Changing a minibinder against a ComF family protein

The target is a ComF family protein from Finegoldia.

Target sequence: MRDFSFLFQKRCIICHEKKQYKYLLCEDCFDKLVFVDGYRDIDGTDCYFPLLHQGLTKKLIYDYKLSRKQVVRYFLADVVTDKIKQKNLQDYTLLKVPSTKSTINRRGFDHIHEIAREVAKNLDMEYLPDAIVKVKETKIQHNLSQLQRIENLQGAFELNADLSEKKILVLDDIVTTKNTLREIKKTLNENYADLKFVAVSSRSNEKY

Starting binder, the first reference: NDEDYDDLLEDAEDALDYMFDESSDPDEVRDRFFREFGVNEDTSEEELQLYLQIFDDFVERRRRQ

Here is the predicted structure of the unmutated complex.
Amino acid sequence: MRDFSFLFQKRCIICHEKKQYKYLLCEDCFDKLVFVDGYRDIDGTDCYFPLLHQGLTKKLIYDYKLSRKQVVRYFLADVVTDKIKQKNLQDYTLLKVPSTKSTINRRGFDHIHEIAREVAKNLDMEYLPDAIVKVKETKIQHNLSQLQRIENLQGAFELNADLSEKKILVLDDIVTTKNTLREIKKTLNENYADLKFVAVSSRSNEKY
Amino acid sequence: NDEDYDDLLEDAEDALDYMFDESSDPDEVRDRFFREFGVNEDTSEEELQLYLQIFDDFVERRRRQ
């Protein structure tokens, strides 16, 4: 059954007209992406990404996450796969940033899980989809300051697996304000010394 | 309301970021945003004010960039 999907991957997943060049895209669509040697520092923890979050990358993530165009997951997984290989992170145990059940129900699927599952398959990585759980729904409160919003996220995550002796790579889709990754780092760093992040894209790129 | 605010804010801001790339008219973007997030005449006043606050804060942040 899955072997038949190979025939449909020969045309660009965006334009549907031209032959694939790279990452399931034709050369014209591929050339609209902004690839970077992407880096963000999360309080002393490395976060890597292959794409700036602009132009066609914004459209692809919007189509995937909010319009549920699930074929896009293969593109997103392939670019993350190549970043993991570039940074020699294939021997890490893969985790994902969790969402609550209510969020998954609103979106209609667990979009980070679907990317992470494909990445783990591509690289034969150990993947623990439930190792980090979101245990606290952040509450809607009117007129919260920035500090109060950060405090509302405190304690939102718990570790639901034994990660002793493992090197940990956590996947997210877009790096924006870093607040979620910081809170995940606090949850994991108290127990483990070797943690890195990877994302599909970021709005900014920091120095190497 | 059992919706996780941080996840909702992330989804909303990602959507608005993309929608403003396609249209510079804030009224068009707001109408599209409400439509995509299911904000309509059946939406409670509290939920409507939440989405309005998200939209207005995003527009203000974008204006300063």
């Amino acid at each position: 059954m899955r072997d038949f999907s190979f025939l449909f991957q020969k045309r660009c997943i965006i334009c549907h007209e031209k032959k694939q060049y790279k990452y399931l895209l034709c050369e014209d669509c591929f050339d609209k992406l902004v690839f970077v040697d992407g880096y963000r520092d999360i309080d002393g923890t490395d976060c890597y990404f292959p794409l700036l979050h602009q132009g066609l990358t914004k459209k692809l993530i919007y189509d995937y996450k909010l319009s549920r165009k699930q074929v896009v997951r293969y593109f997103l997984a392939d670019v993350v796969t190549d970043k993991i290989k570039q940074k020699n992170l294939q021997d890490y145990t893969l985790l994902k940033v969790p969402s609550t059940k209510s969020t998954i129900n609103r979106r209609g699927f667990d979009h980070i899980h679907e990317i992470a599952r494909e990445v783990a398959k591509n690289l034969d990585m150990e993947y623990l989809p439930d190792a980090i759980v979101k245990v606290k729904e952040t509450k809607i409160q009117h007129n919260l300051s920035q500090l109060q919003r950060i405090e509302n996220l405190q304690g939102a995550f718990e570790l639901n697996a034994d990660l002793s002796e493992k090197k940990i790579l956590v996947l997210d889709d877009i790096v924006t304000t870093k607040n979620t990754l910081r809170e995940i780092k606090k949850t994991l760093n108290e127990n483990y010394a070797d943690l890195k992040f990877v994302a599909v894209s970021s709005r900014s790129n920091e120095k190497y | 309301n059992d919706e996780d605010y941080d996840d909702l804010l992330e989804d909303a801001e990602d959507a608005l970021d993309y929608m403003f790339d396609e249209s510079s008219d804030p009224d068009e973007v707001r109408d599209r945003f409400f439509r995509e997030f299911g904000v309509n005449e059946d939406t409670s006043e509290e939920e409507l004010q939440l989405y309005l606050q998200i939209f207005d804060d995003f527009v203000e942040r974008r204006r300063r960039q």

Every structure here is predicted and every binding outcome is inferred from those predictions, not measured.

1. Q: The binder changes from E to L at position 10, in helix 1, where the glutamate lies near the target's like-charged D173. Is that bad news for binding? A: Yes, predicted binding suffers badly, and no reliable complex emerges. The contacts do not explain why removing an apparent repulsion hurts.

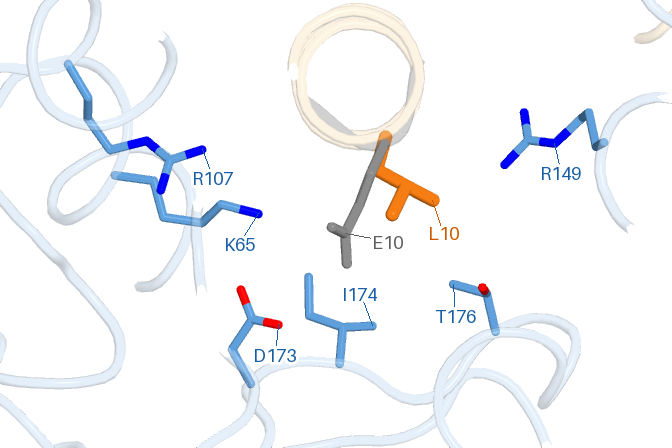
E to L at position 10 near target K65, R107 and D173, with the old side chain gray, the new one orange and target residues blue. In every panel, a dashed line is a polar contact in that particular model; some don't hold up in repeat predictions, and the text doesn't count them.

2. Q: Binder L8 grazes target R106, and binder A15 rests against target Y62. Is L to F at position 8, with A to N at position 15, a gain, a loss or neutral? A: A large predicted loss, leaving the binder's placement uncertain. Either larger side chain may crowd the interface.

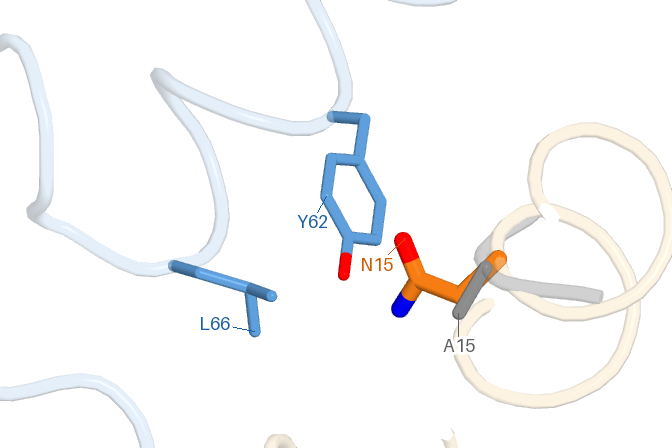
A to N at position 15, beside target Y62 and L66.

3. Q: In helix 2, binder E36 only brushes target Y62. Does E to Q at position 36 compromise recognition? A: No, predicted recognition improves, and this variant becomes the reference. Glutamine lies against Y62 and hydrogen bonds to it and to the backbone of target L66, although binder D4 loses contact with target E137. The likely advantage is that an amide can donate hydrogen bonds, which a carboxylate cannot.

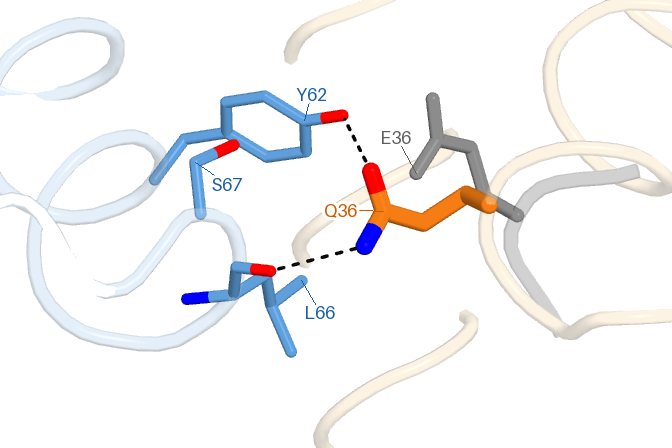
E to Q at position 36, beside target Y62, L66 and S67.

4. Q: Binder A15 sits against target Y62, which binder R32 scarcely reaches from helix 2. Is the binder improved by A to K at position 15 plus R to E at position 32? A: It appears not; predicted binding worsens sharply, with no dependable fit. This second setback involving position 15 suggests that space there is tight, though neither variant isolates it.

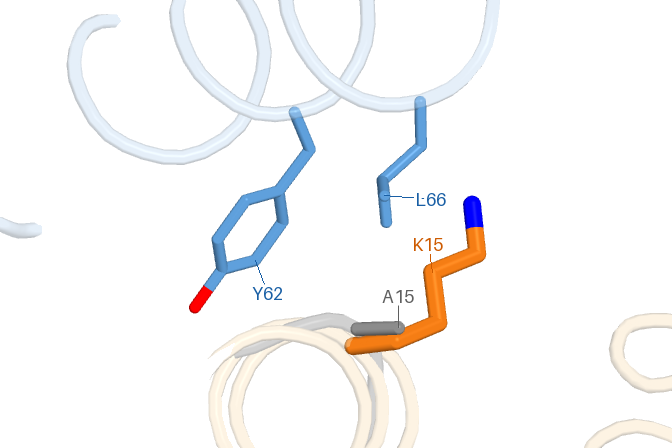
A to K at position 15, beside target Y62 and L66.

5. Q: Binder Y18 lies across target K58, K59 and Y62, while binder D57, in helix 3, skims target N143. With Y to T at position 18 and D to K at position 57, is predicted binding tighter or looser? A: Far looser, unfortunately, and the modelled placement is unreliable. Threonine probably cannot replace the ring's broad surface, but the charge reversal may also contribute.

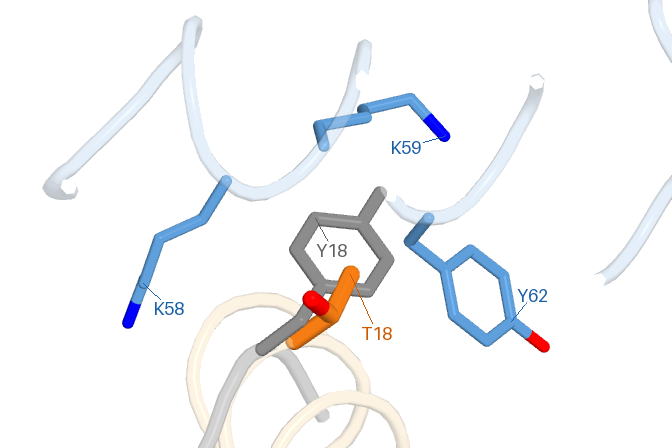
Y to T at position 18, beside target K58, K59 and Y62.

6. Q: Binder D6 touches target T138 and bonds to it through its own backbone; binder Q36 bonds to target Y62 and L66. Is D to E at position 6, with Q to I at position 36, an improvement or a regression? A: A large predicted regression, without a convincing complex. Isoleucine cannot make glutamine's side-chain hydrogen bonds, a plausible but unisolated cause.

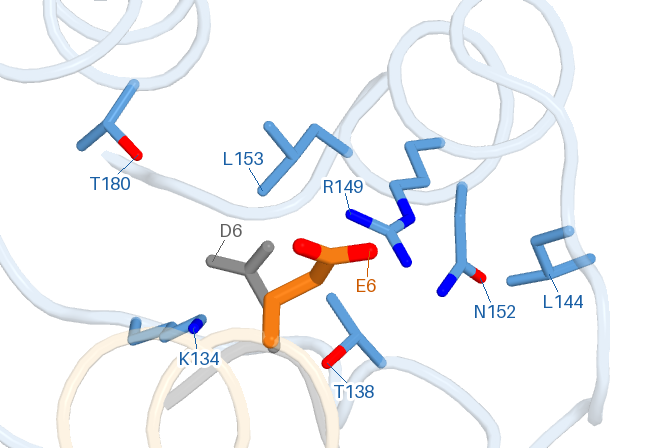
D to E at position 6, near target T138, R149 and L153.

7. Q: The backbone of binder D2, in the opening loop, bonds to target S102, and binder Y18 covers target K58, K59 and Y62. Is D to N at position 2, with Y to L at position 18, bad news? A: Yes, predicted binding suffers. Asparagine only grazes target S102 and E137, while leucine keeps K59 and Y62 but misses K58. Either lost contact could be responsible.

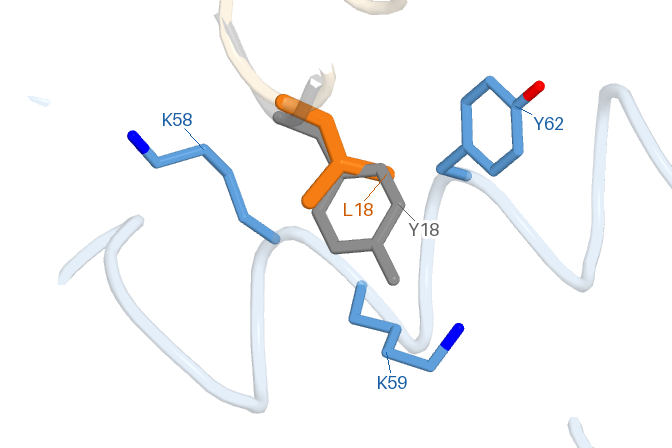
Y to L at position 18, beside target K58, K59 and Y62.

8. Q: In the same loop, binder D4 touches target T100, forms a salt bridge with K134 and hydrogen bonds to T138. Is D to T at position 4 a gain, a loss or neutral? A: A large predicted loss, with no trustworthy arrangement. Neutral threonine cannot keep the salt bridge, so this network probably anchors the loop.

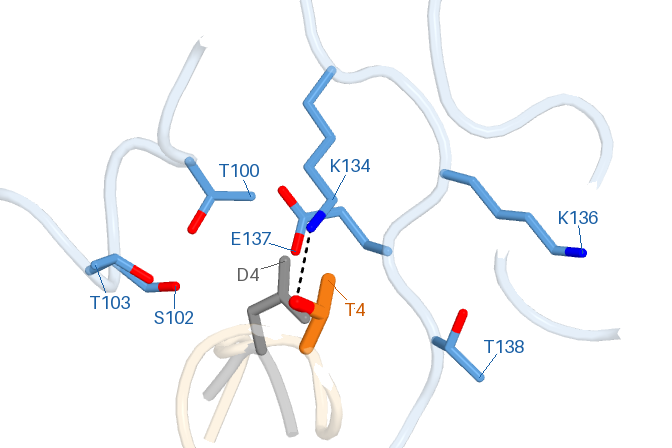
D to T at position 4, among target T100, K134 and T138.

9. Q: Binder Y5 bonds through its backbone to target T138 and leans on K139, I140 and L144. Does Y to Q at position 5 compromise recognition? A: No, predicted recognition is essentially unaffected, and the change is not kept. Glutamine loses L144 and some bonding to T138 but adds a hydrogen bond to the I140 backbone, apparently an even trade.

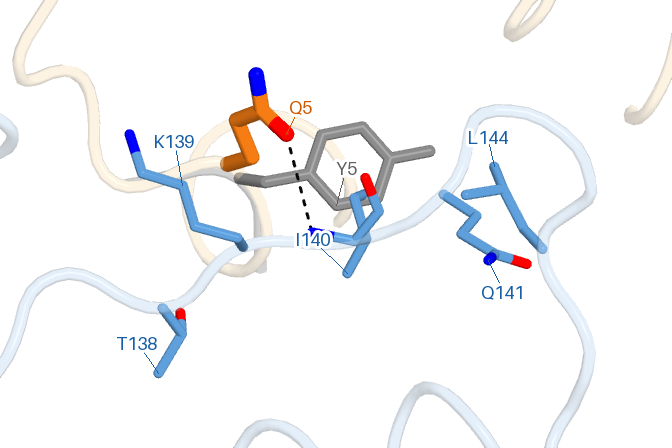
Y to Q at position 5, along target T138, K139, I140 and L144.

10. Q: Binder D11 forms salt bridges with target K65, R106 and R107, and binder L50, in helix 3, meets target I140. Is the binder improved by D to N at position 11 plus L to R at position 50? A: It appears not; predicted binding falls steeply and the fit becomes uncertain. Removing the basic cluster's acidic partner and placing a charge against isoleucine could both hurt.

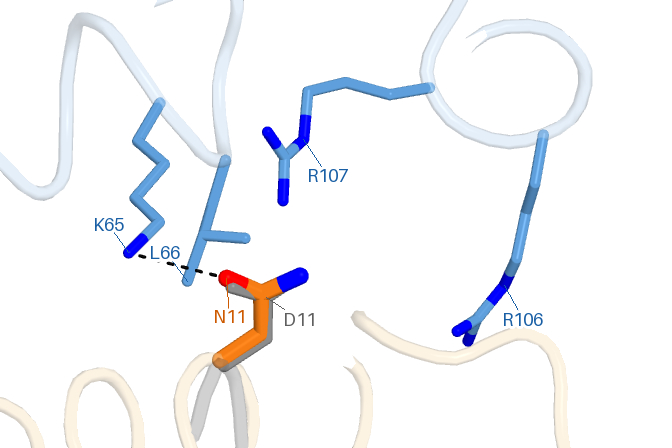
D to N at position 11, among target K65, L66, R106 and R107.

11. Q: Binder D6 contacts target T138, and binder E10 now just reaches target I174. With D to Y at position 6 and E to W at position 10, is predicted binding tighter or looser? A: Much looser than the reference, with no credible modelled complex. The rings may be too bulky, or this largely basic surface may favor the acids.

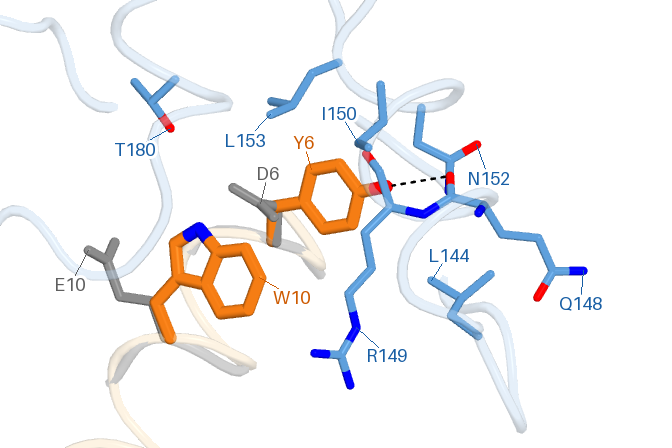
D to Y at position 6 and E to W at position 10, with target L144, R149 and L153.

12. Q: Binder Y5 lies along the target's T138 loop, and binder D7 engages target T103 and K134. Is Y to Q at position 5, with D to E at position 7, an improvement or a regression? A: A predicted improvement, and both changes enter the reference. Glutamine again bonds to target I140. Glutamate keeps the aspartate's partners while reaching target S99 and hydrogen bonding to the T100 backbone. Since the position 5 change alone is neutral, this extra reach probably explains the gain.

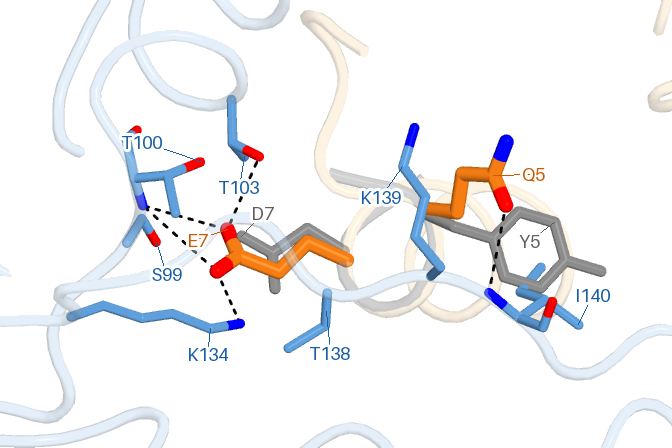
Y to Q at position 5 and D to E at position 7, with target S99, T100, K134 and I140.

13. Q: Binder D6 now forms a salt bridge with target R149, as binder D14 does with target K65 and R203. Is D to E at position 6, with D to L at position 14, bad news? A: No, good news: predicted binding rises, and the reference takes both. Glutamate keeps its bridge and also lies against R149. Leucine trades charge pairing for contact with target Y62, L66 and I174. Burying that hydrophobic patch plausibly helps, though either change may contribute.

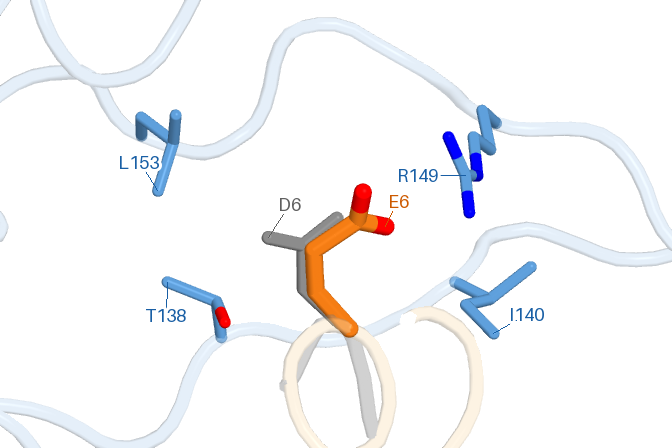
D to E at position 6, near target T138, I140 and R149.

14. Q: Binder D17 pairs with target K58 and R203, and binder Q36 bonds to target Y62 and L66. Is D to E at position 17, with Q to E at position 36, a gain, a loss or neutral? A: A large predicted loss. Binder E17 keeps only R203, and E36 loses the hydrogen bonds; some packing against target R149 and L147 also goes. Variant 3 implicates the missing amide, and losing K58 may add to the cost.

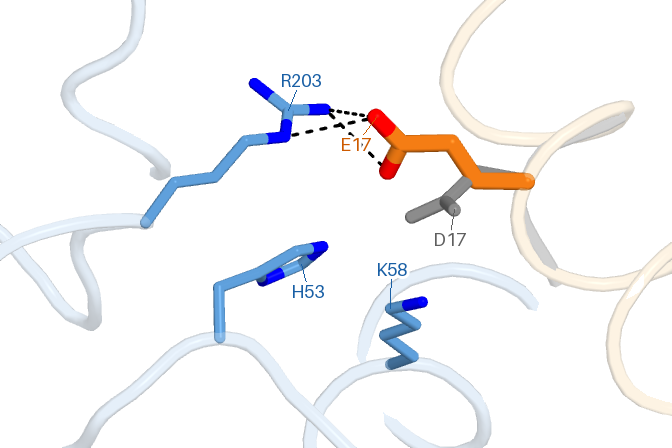
D to E at position 17, near target H53, K58 and R203.

15. Q: Binder L8 rests on target R106, and binder L14 on target Y62, L66 and I174. Does L to M at position 8, with L to E at position 14, compromise recognition? A: Yes, predicted recognition is compromised. Methionine retains R106, while glutamate pairs with target K65 and keeps I174 but leaves Y62 and L66. As in variant 13, hydrophobic contact seems worth more than charge at position 14, though neither variant isolates it.

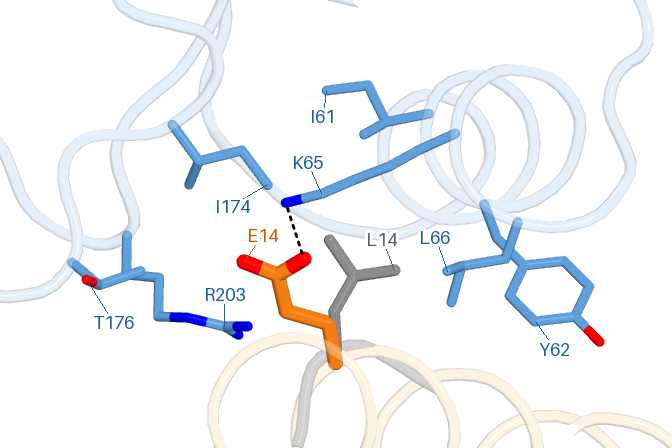
L to E at position 14, among target Y62, K65, L66 and I174.

The best design is variant 13, predicted to bind far better than the start, with a confidently modelled interface. It carries the new residues Q5, E6, E7, L14 and Q36.

Final sequence: NDEDQEELLEDAELALDYMFDESSDPDEVRDRFFRQFGVNEDTSEEELQLYLQIFDDFVERRRRQ

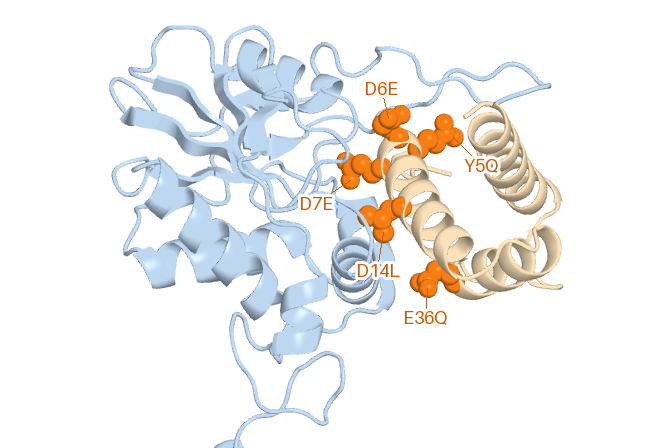
The final complex, with the target pale blue, the binder pale orange and side chains that differ from the start as orange spheres.

The predictions favor a binder whose opening loop and first helix offer acids to the target's basic residues: D4 and the longer E7 to target K134, E6 to target R149, D11 to target K65, R106 and R107, and D17 to target K58 and R203. Around target Y62, they favor a hydrophobic side chain at binder position 14, probably a small one at 15 and an aromatic one at 18, and a hydrogen-bonding amide at 36. Position 5 accepts tyrosine or glutamine.

The clearest changes to avoid are threonine at position 4, leucine at 10 and glutamate at 36. Paired changes also caution against neutralizing position 11, enlarging 15 or shrinking 18.